# Fitting a minibinder to a Smittium cytochrome b5 domain

The surface this binder covers is a patchwork of helices and loops on a cytochrome b5 heme-binding domain-containing protein from Smittium. It includes an arginine-rich stretch near the start of the chain, a helix presenting histidine and leucine, and loops bearing proline and aromatic side chains.

The target sequence is: MPVASNKESGNRRLPRFARLKPGHSHLDWIKLTTSNVDLRGVDSIRPYSLEEVSKHNKRSDCWMIINNRIYNVTPYLPFHPGGKGELMRAAGKDGTQLFMEYHSWVNPHSMLKACLVGFLS

The starting design is a 67-residue minibinder with three helices: QLSLAQQFERMYKNMGKTPEDYERLLDRIEDAIENEGGSLSKKELYQLIDMFNVFSAEYELAKAAAQ

The predicted pose of the binder on its target:
């Protein structure tokens, strides 16, 4: 596929080495979070201890604390451009610094509101 | 001094939010990925790709709003 010879929309404009997996653009994430799909996986929003959050540290069950809010980031992992491995560095932990290093221009709550499970107590 | 990601963040914060503004920003980020991508660290490259991905979504929404 010719690079830069066609003005493709979205991520497909980028060279092949920089493209995201089809269906996993940020626009696709926005569409998912505005759907009625349950992305939280919990019955209610409540406080959690660090110890409780730390149990959610697997690729199949991944929580992350950002600015004292706790998010189920499991459904987000496939949408992350750097892959699941970078996000897993903060799995079950406070990932505020990691988030700000990669996404300083993004409001974390606006991005992850649909995945909110609680707050750190 | 400023990293490429920091430069693009400044552009984003200082620009209007019309489709044309997004087009200029996205063109700049795309050029940086194509021209500098091989010399960037993995982290820096992912930051630029992430920026392009996020701003592309905003661009599509801005186009839809402008009709």
């Amino acid at each position: 596929m010719p690079v830069a010879s066609n003005k493709e929309s979205g991520n497909r404009r980028l060279p092949r080495f920089a493209r995201l997996k089809p269906g996993h653009s940020h626009l696709d994430w926005i569409k998912l979070t505005t759907s009625n799909v349950d992305l939280r996986g919990v019955d209610s929003i409540r406080p959690y201890s660090l110890e409780e959050v730390s149990k959610h540290n697997k690729r199949s069950d991944c929580w992350m604390i950002i600015n004292n809010r706790i998010y189920n980031v499991t459904p987000y992992l496939p949408f992350h451009p750097g892959g699941k491995g970078e996000l897993m560095r903060a799995a079950g932990k406070d990932g505020t610094q990691l988030f700000m290093e990669y996404h300083s221009w993004v409001n974390p709550h606006s991005m992850l509101k649909a995945c909110l499970v609680g707050f750190l107590s | 001094q400023l990293s490429l990601a920091q430069q693009f963040e400044r552009m984003y914060k200082n620009m209007g939010k019309t489709p044309e503004d997004y087009e200029r920003l996205l063109d700049r980020i795309e050029d940086a990925i194509e021209n500098e991508g091989g010399s960037l660290s993995k982290k820096e490259l992912y930051q630029l790709i992430d920026m392009f991905n996020v701003f592309s979504a905003e661009y599509e929404l801005a186009k839809a709003a402008a009709q």

Nothing here has been tested at the bench, so all structures and effects on binding are computed predictions. Each mutant carries replacements chosen by a script, and is built on and compared with the best design so far.

## The binder's third helix and its neighbours

What happens when E9I, M51R and F52M are made together? The combination is predicted to be strongly deleterious, and the starting design stays. In that design, Glu9 on binder helix 1 hydrogen-bonds to target Ser104 and lies against target Trp105. On helix 3, Met51 also meets Trp105, while Phe52 covers target Gly10, Arg13 and Leu14. The mutant cannot be placed reliably on the target. Putting a charge where methionine made a nonpolar contact may be costly, but no single replacement can be blamed.

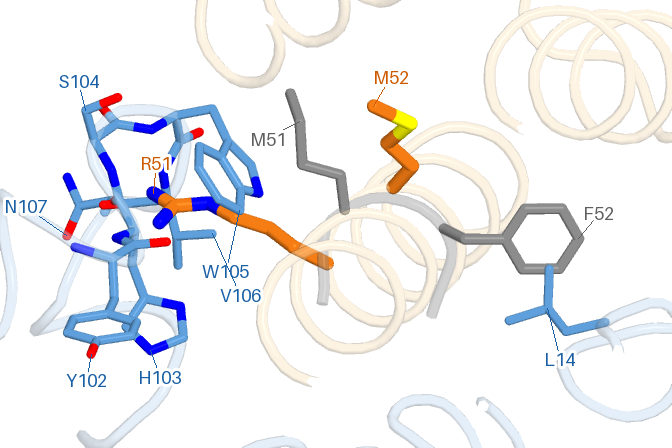
F52M and M51R are overlaid on the earlier design's pose near target Leu14 and Trp105, with old side chains in gray, new ones in orange and target residues in blue. Each close-up shows one of several predicted models, with close polar atoms joined by dashes; the discussion ignores those that don't recur across predictions.

How does I49K, on helix 3, fare? It is predicted to be deleterious and is dropped. Binder Ile49 rests against target Ala18, whereas the lysine mutant has no dependable binding position. Alanine's methyl group offers nothing to a charged amine, so this spot probably suits a hydrophobic side chain.

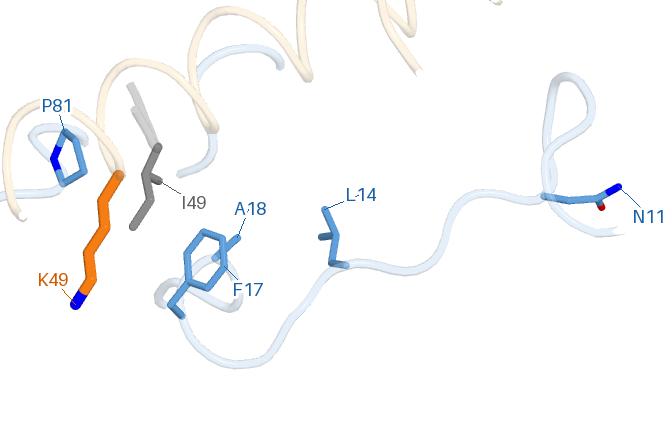
I49K is shown with target Leu14, Phe17, Ala18 and Pro81.

What about D50F, one residue along? This replacement is predicted to be beneficial, making the mutant the best design so far. Binder Asp50 sits against the target loop residues Pro81, His103 and Trp105, and hydrogen-bonds to His103. Phenylalanine keeps those neighbours without the bond. Elsewhere, binder Asn53 now reaches Pro81 and binder Val54 reaches Trp105, while binder Glu9 loses its bond to target Ser104 and binder Ile33 leaves target Phe17. A likely explanation is that a site lined with rings suits another ring better than a carboxylate, which is costly to strip of water.

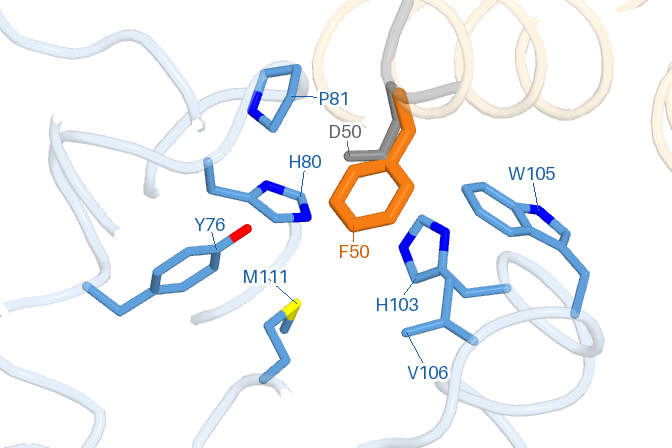
D50F is shown among target Pro81, His103 and Trp105.

Does L61N, near the end of helix 3, make a difference? It is predicted to be strongly deleterious, so leucine stays. Binder Leu61 leans on target Leu27, and asparagine finds no lasting partner. Binder Asn53 also stops packing against target His26, although binder Glu9 regains its bond to target Ser104. The leucine pair may anchor this end of the helix in a way that a short, polar amide cannot.

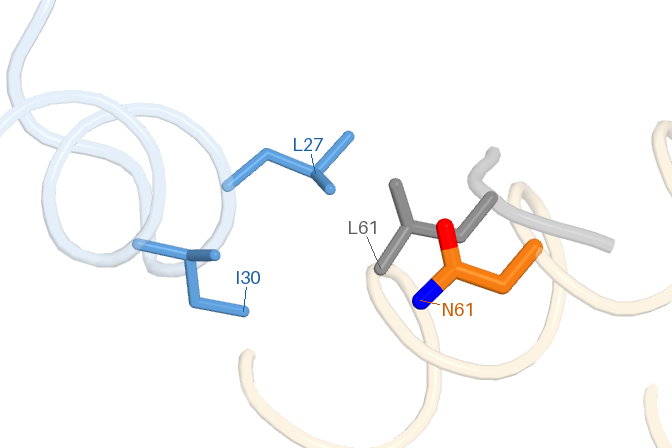
L61N appears beside target Leu27 and Ile30.

What does L26V do on helix 2? The change is predicted to be neutral and is not carried forward. Neither leucine nor valine at binder position 26 stays in touch with the target, which fits the indifference to this conservative swap.

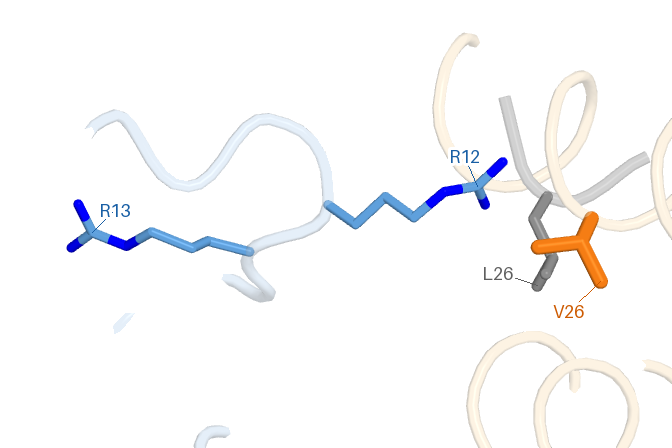
L26V is shown with target Arg12 and Arg13.

## Around the target's Pro81 and His26

What comes of adding a hydroxyl with F50Y? The prediction is that it is deleterious, and Phe50 remains. Tyrosine keeps the contacts with target Pro81, His103 and Trp105, adds His80 and forms a hydrogen bond to target Tyr76. Those contacts alone do not explain the result. The hydroxyl may crowd the site, or cost more to bury than its bond repays.

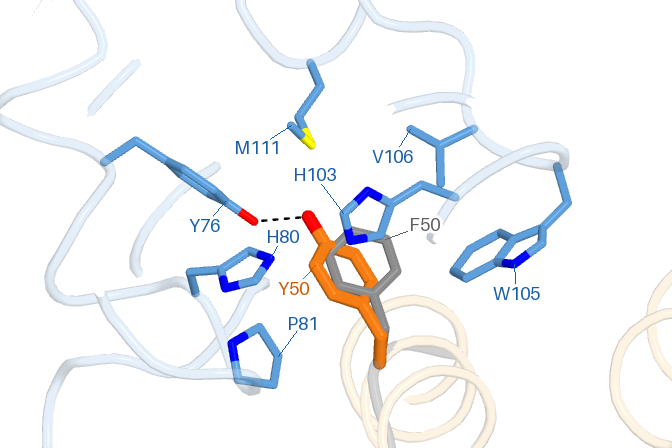
F50Y is drawn with target Tyr76, His80, Pro81, His103 and Trp105.

How does the design respond to N53S, a turn further along helix 3? Serine is predicted to be beneficial and joins the best design so far. Binder Asn53 touches target His26 and Pro81 and hydrogen-bonds to the His26 backbone. Ser53 keeps only Pro81, while binder Ile49 gains contact with target Phe17. Perhaps the smaller side chain lets the helix settle more comfortably, outweighing the lost bond.

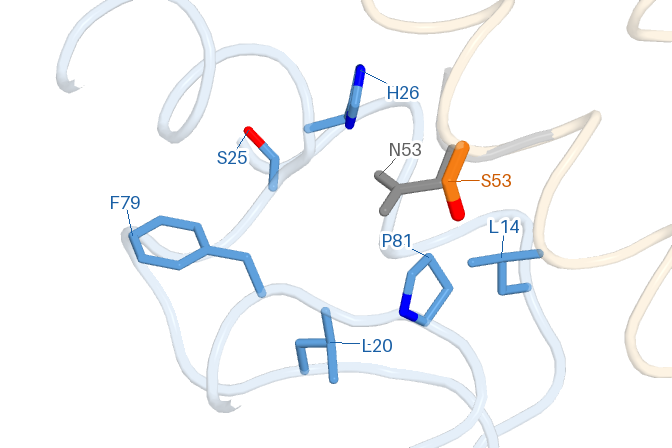
N53S is shown near target Leu20, Ser25, His26 and Pro81.

What if F50I exchanges the ring for a branched side chain? That is predicted to be deleterious, and the design keeps phenylalanine. Isoleucine still meets target Pro81, His103 and Trp105 and adds Tyr102, but binder Val54 loses touch with Trp105. Hydrophobicity alone seems insufficient here, and the breadth of a flat ring probably matters too.

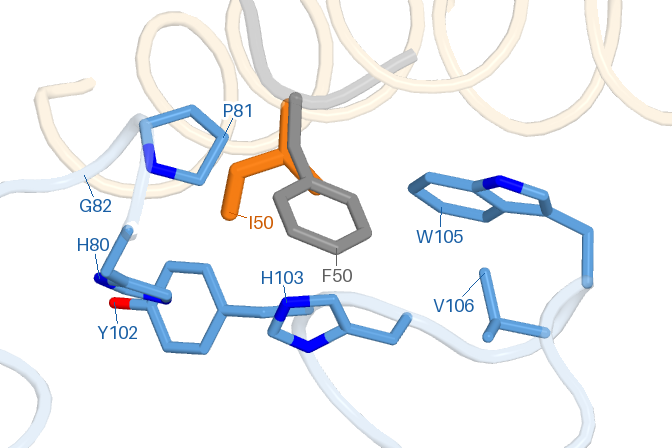
F50I appears with target Pro81, Tyr102, His103 and Trp105.

And if F50I comes with E9Y and Q47N? This mutant is also predicted to be deleterious, and none of it is kept. Binder Tyr9 lies against target Trp105, as glutamate does. On helix 3, Asn47 preserves Gln47's contact with target Tyr102 and its bond to the target Glu101 backbone, and adds hydrogen bonding to target Ser104. Ile50, however, trades Trp105 for Tyr102, and binder Ser53 leaves target Pro81. Losing the ring could account for the outcome, though the separate effects of the other replacements are unknown.

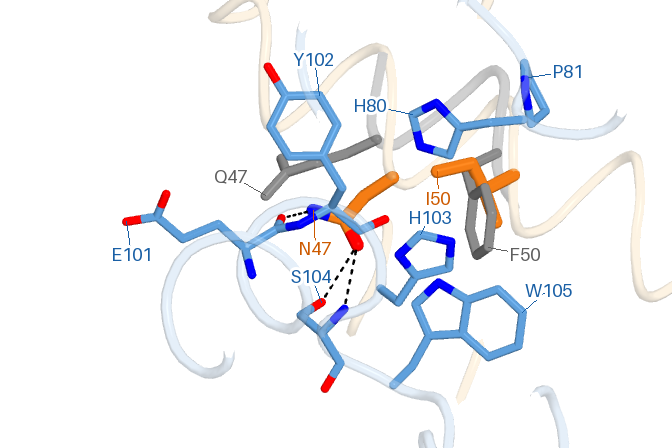
F50I and Q47N are drawn with target Pro81, Glu101, Tyr102, Ser104 and Trp105.

What is the effect of A57V, further down helix 3? It is predicted to be strongly deleterious, so alanine is retained. Binder Ala57 nestles against His26 and Leu27 on a target helix, and with valine no trustworthy arrangement of the complex emerges. There may be room for little more than a methyl group. Valine also favors helices less than alanine does.

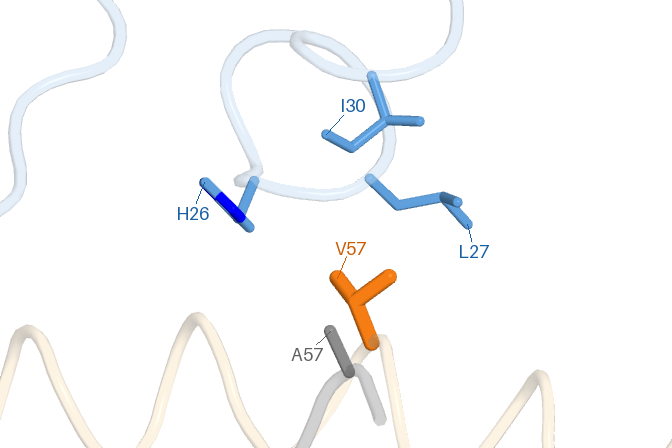
A57V is shown beside target His26, Leu27 and Ile30.

How do E9L and F50D work as a pair? Together they are predicted to be strongly deleterious, and both are discarded. Binder Leu9 maintains the contact with target Trp105. Asp50 keeps Phe50's neighbours and hydrogen-bonds to target His103 and Trp105. Binder Gln47 and Val54 pick up target Trp105 and Val106 respectively, while binder Tyr46 loses target Glu86. Given the earlier comparison of aspartate and phenylalanine, the returning charge is a likely contributor, but E9L may share the cost.

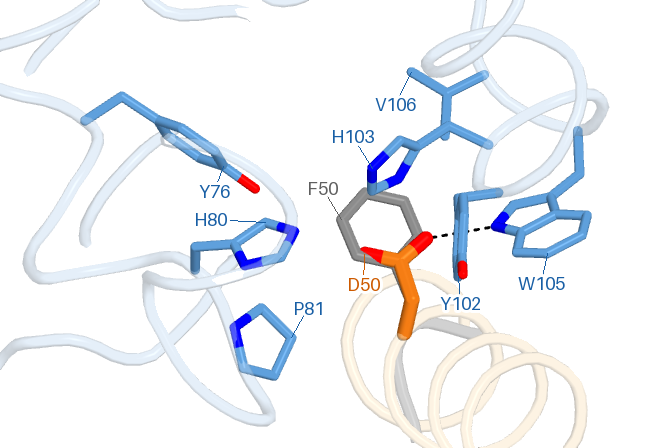
F50D appears among target Pro81, His103, Trp105 and Val106.

## From the target's Trp105 to its N-terminal stretch

What follows from Q7R, Y12W and Y59F? The trio is predicted to be beneficial, and all three enter the best design so far. Binder positions 7, on helix 1, and 59, on helix 3, have no persistent contact with the target before or after. Nor does Tyr12 on helix 1, but the larger Trp12 just grazes target Trp105. So faint a contact explains little, and the gain belongs to the group as a whole.

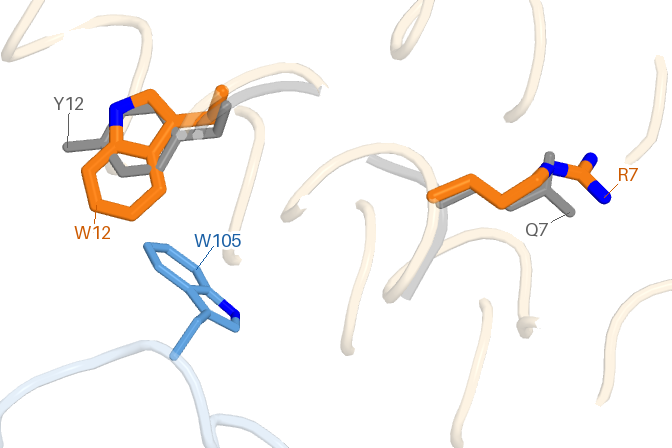
Y12W and Q7R are shown with target Trp105.

Does E23S, on helix 2, change anything? It is predicted to be neutral, and glutamate stays. Binder Glu23 lies against target Lys7, a contact that serine gives up. That interaction apparently contributes little, despite the opposite charges.

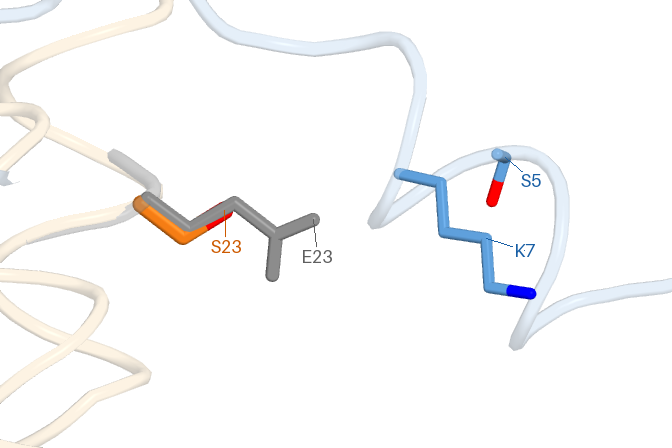
E23S is drawn near target Ser5 and Lys7.

What happens with E30Y on helix 2 and F52V on helix 3? The pair is predicted to be beneficial and is carried forward. Binder Glu30 forms a salt bridge with target Arg13, whereas Tyr30 lies against both Arg13 and Leu14. Shrinking binder Phe52 to valine gives up target Gly10 and Arg13 but keeps Leu14, which binder Ile49 no longer touches. Meanwhile, binder Asp31 and Glu34 form new salt bridges with Arg13. One ring may be filling space that the other vacates while nearby acids take over the charge pairing, although neither replacement is tested alone.

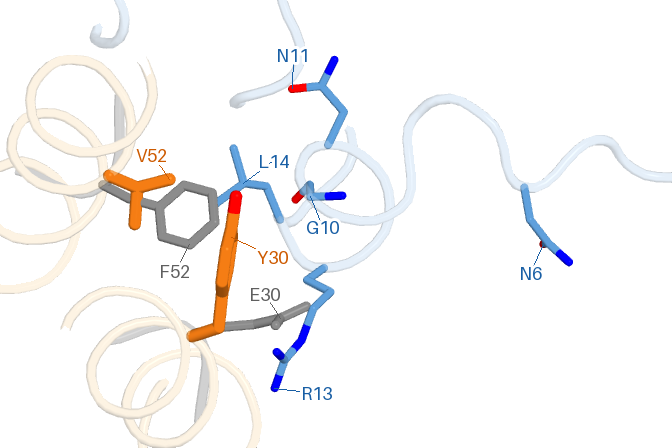
E30Y and F52V appear with target Gly10, Arg13 and Leu14.

How does a mutant with I33Y, I49N and S53G compare? These replacements are predicted to be strongly deleterious and are set aside. On binder helix 2, Ile33 touches target Pro15, while tyrosine has no regular partner. Binder Ile49 spans target Phe17, Ala18 and Pro81, but asparagine holds only Phe17. Gly53 loses serine's contact with Pro81 and merely brushes target His26. Binder Tyr30 gains target Arg12, but binder Asp27 loses its salt bridge to Arg13 and binder Phe50 loses target Met111. Thinner nonpolar packing and a helix-loosening glycine are both plausible causes.

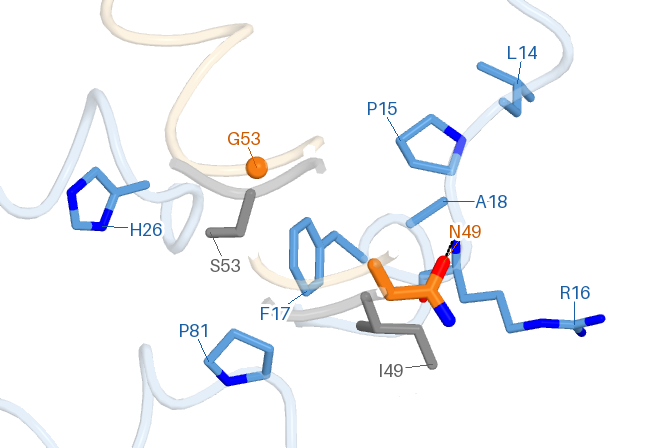
I49N and S53G are shown with target Phe17, Ala18, His26 and Pro81.

What results from combining F50D with V52Y? The mutant is predicted to be strongly deleterious, leaving the best design so far unchanged. Binder Phe50 reaches target Pro81, His103, Trp105, Val106 and Met111, while aspartate keeps only His103 and Trp105, hydrogen-bonding to both. Binder Tyr52 exchanges valine's contact with target Leu14 for Arg12, Arg13 and Pro15, bonding to Arg12 and the Arg13 backbone. The whole binder shifts: its Glu9 gains target Ser104 and its Leu26 gains Arg12, but its Tyr30 leaves Leu14, and its Asp27 and Asp31 lose their salt bridges to Arg13. The new hydrogen bonds seem a poor trade for the lost packing and charge pairing, whichever replacement drives the move.

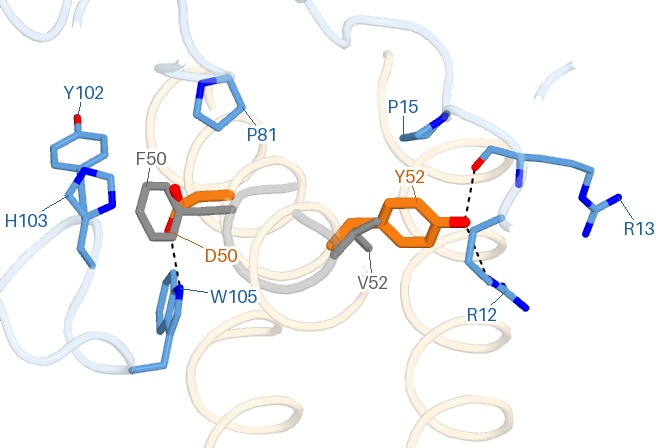
F50D and V52Y are drawn with target Arg12, Arg13, Pro15, His103 and Trp105.

## What this surface wants from a binder

The best design overall carries Q7R, Y12W, E30Y, D50F, F52V, N53S and Y59F. It is predicted to be far better than the starting design, and its interface is modelled with confidence.

Its sequence is: QLSLAQRFERMWKNMGKTPEDYERLLDRIYDAIENEGGSLSKKELYQLIFMVSVFSAEFELAKAAAQ

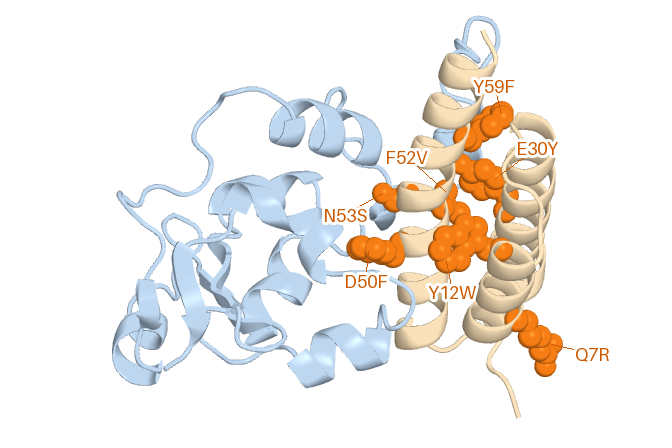
The whole final complex is shown with the target in pale blue, the binder in pale orange and side chains that differ from the start as orange spheres.

The predictions favor an interface carried by a largely nonpolar face of binder helix 3. At position 50, among target Pro81, His103 and Trp105, they prefer phenylalanine to aspartate, tyrosine or isoleucine. They also favor isoleucine at 49 against target Phe17 and Ala18, and leucine at 61 against target Leu27. Between these positions, small side chains do best, with serine at 53 and alanine at 57.

Around target Arg13 and Leu14, the favored arrangement combines binder Tyr30 and Val52 with the acids Asp27, Asp31 and Glu34. Target Trp105 is met by binder Met51, Val54 and Phe55, with a light touch from Trp12, though their individual contributions are untested.

The predictions argue against lysine at binder position 49, an acid at 50, a polar amide at 61 and extra bulk at 57. They also give little reason to chase hydrogen bonds at the expense of fit. Several deleterious mutants add such bonds, while D50F and N53S each give one up and are predicted to be beneficial.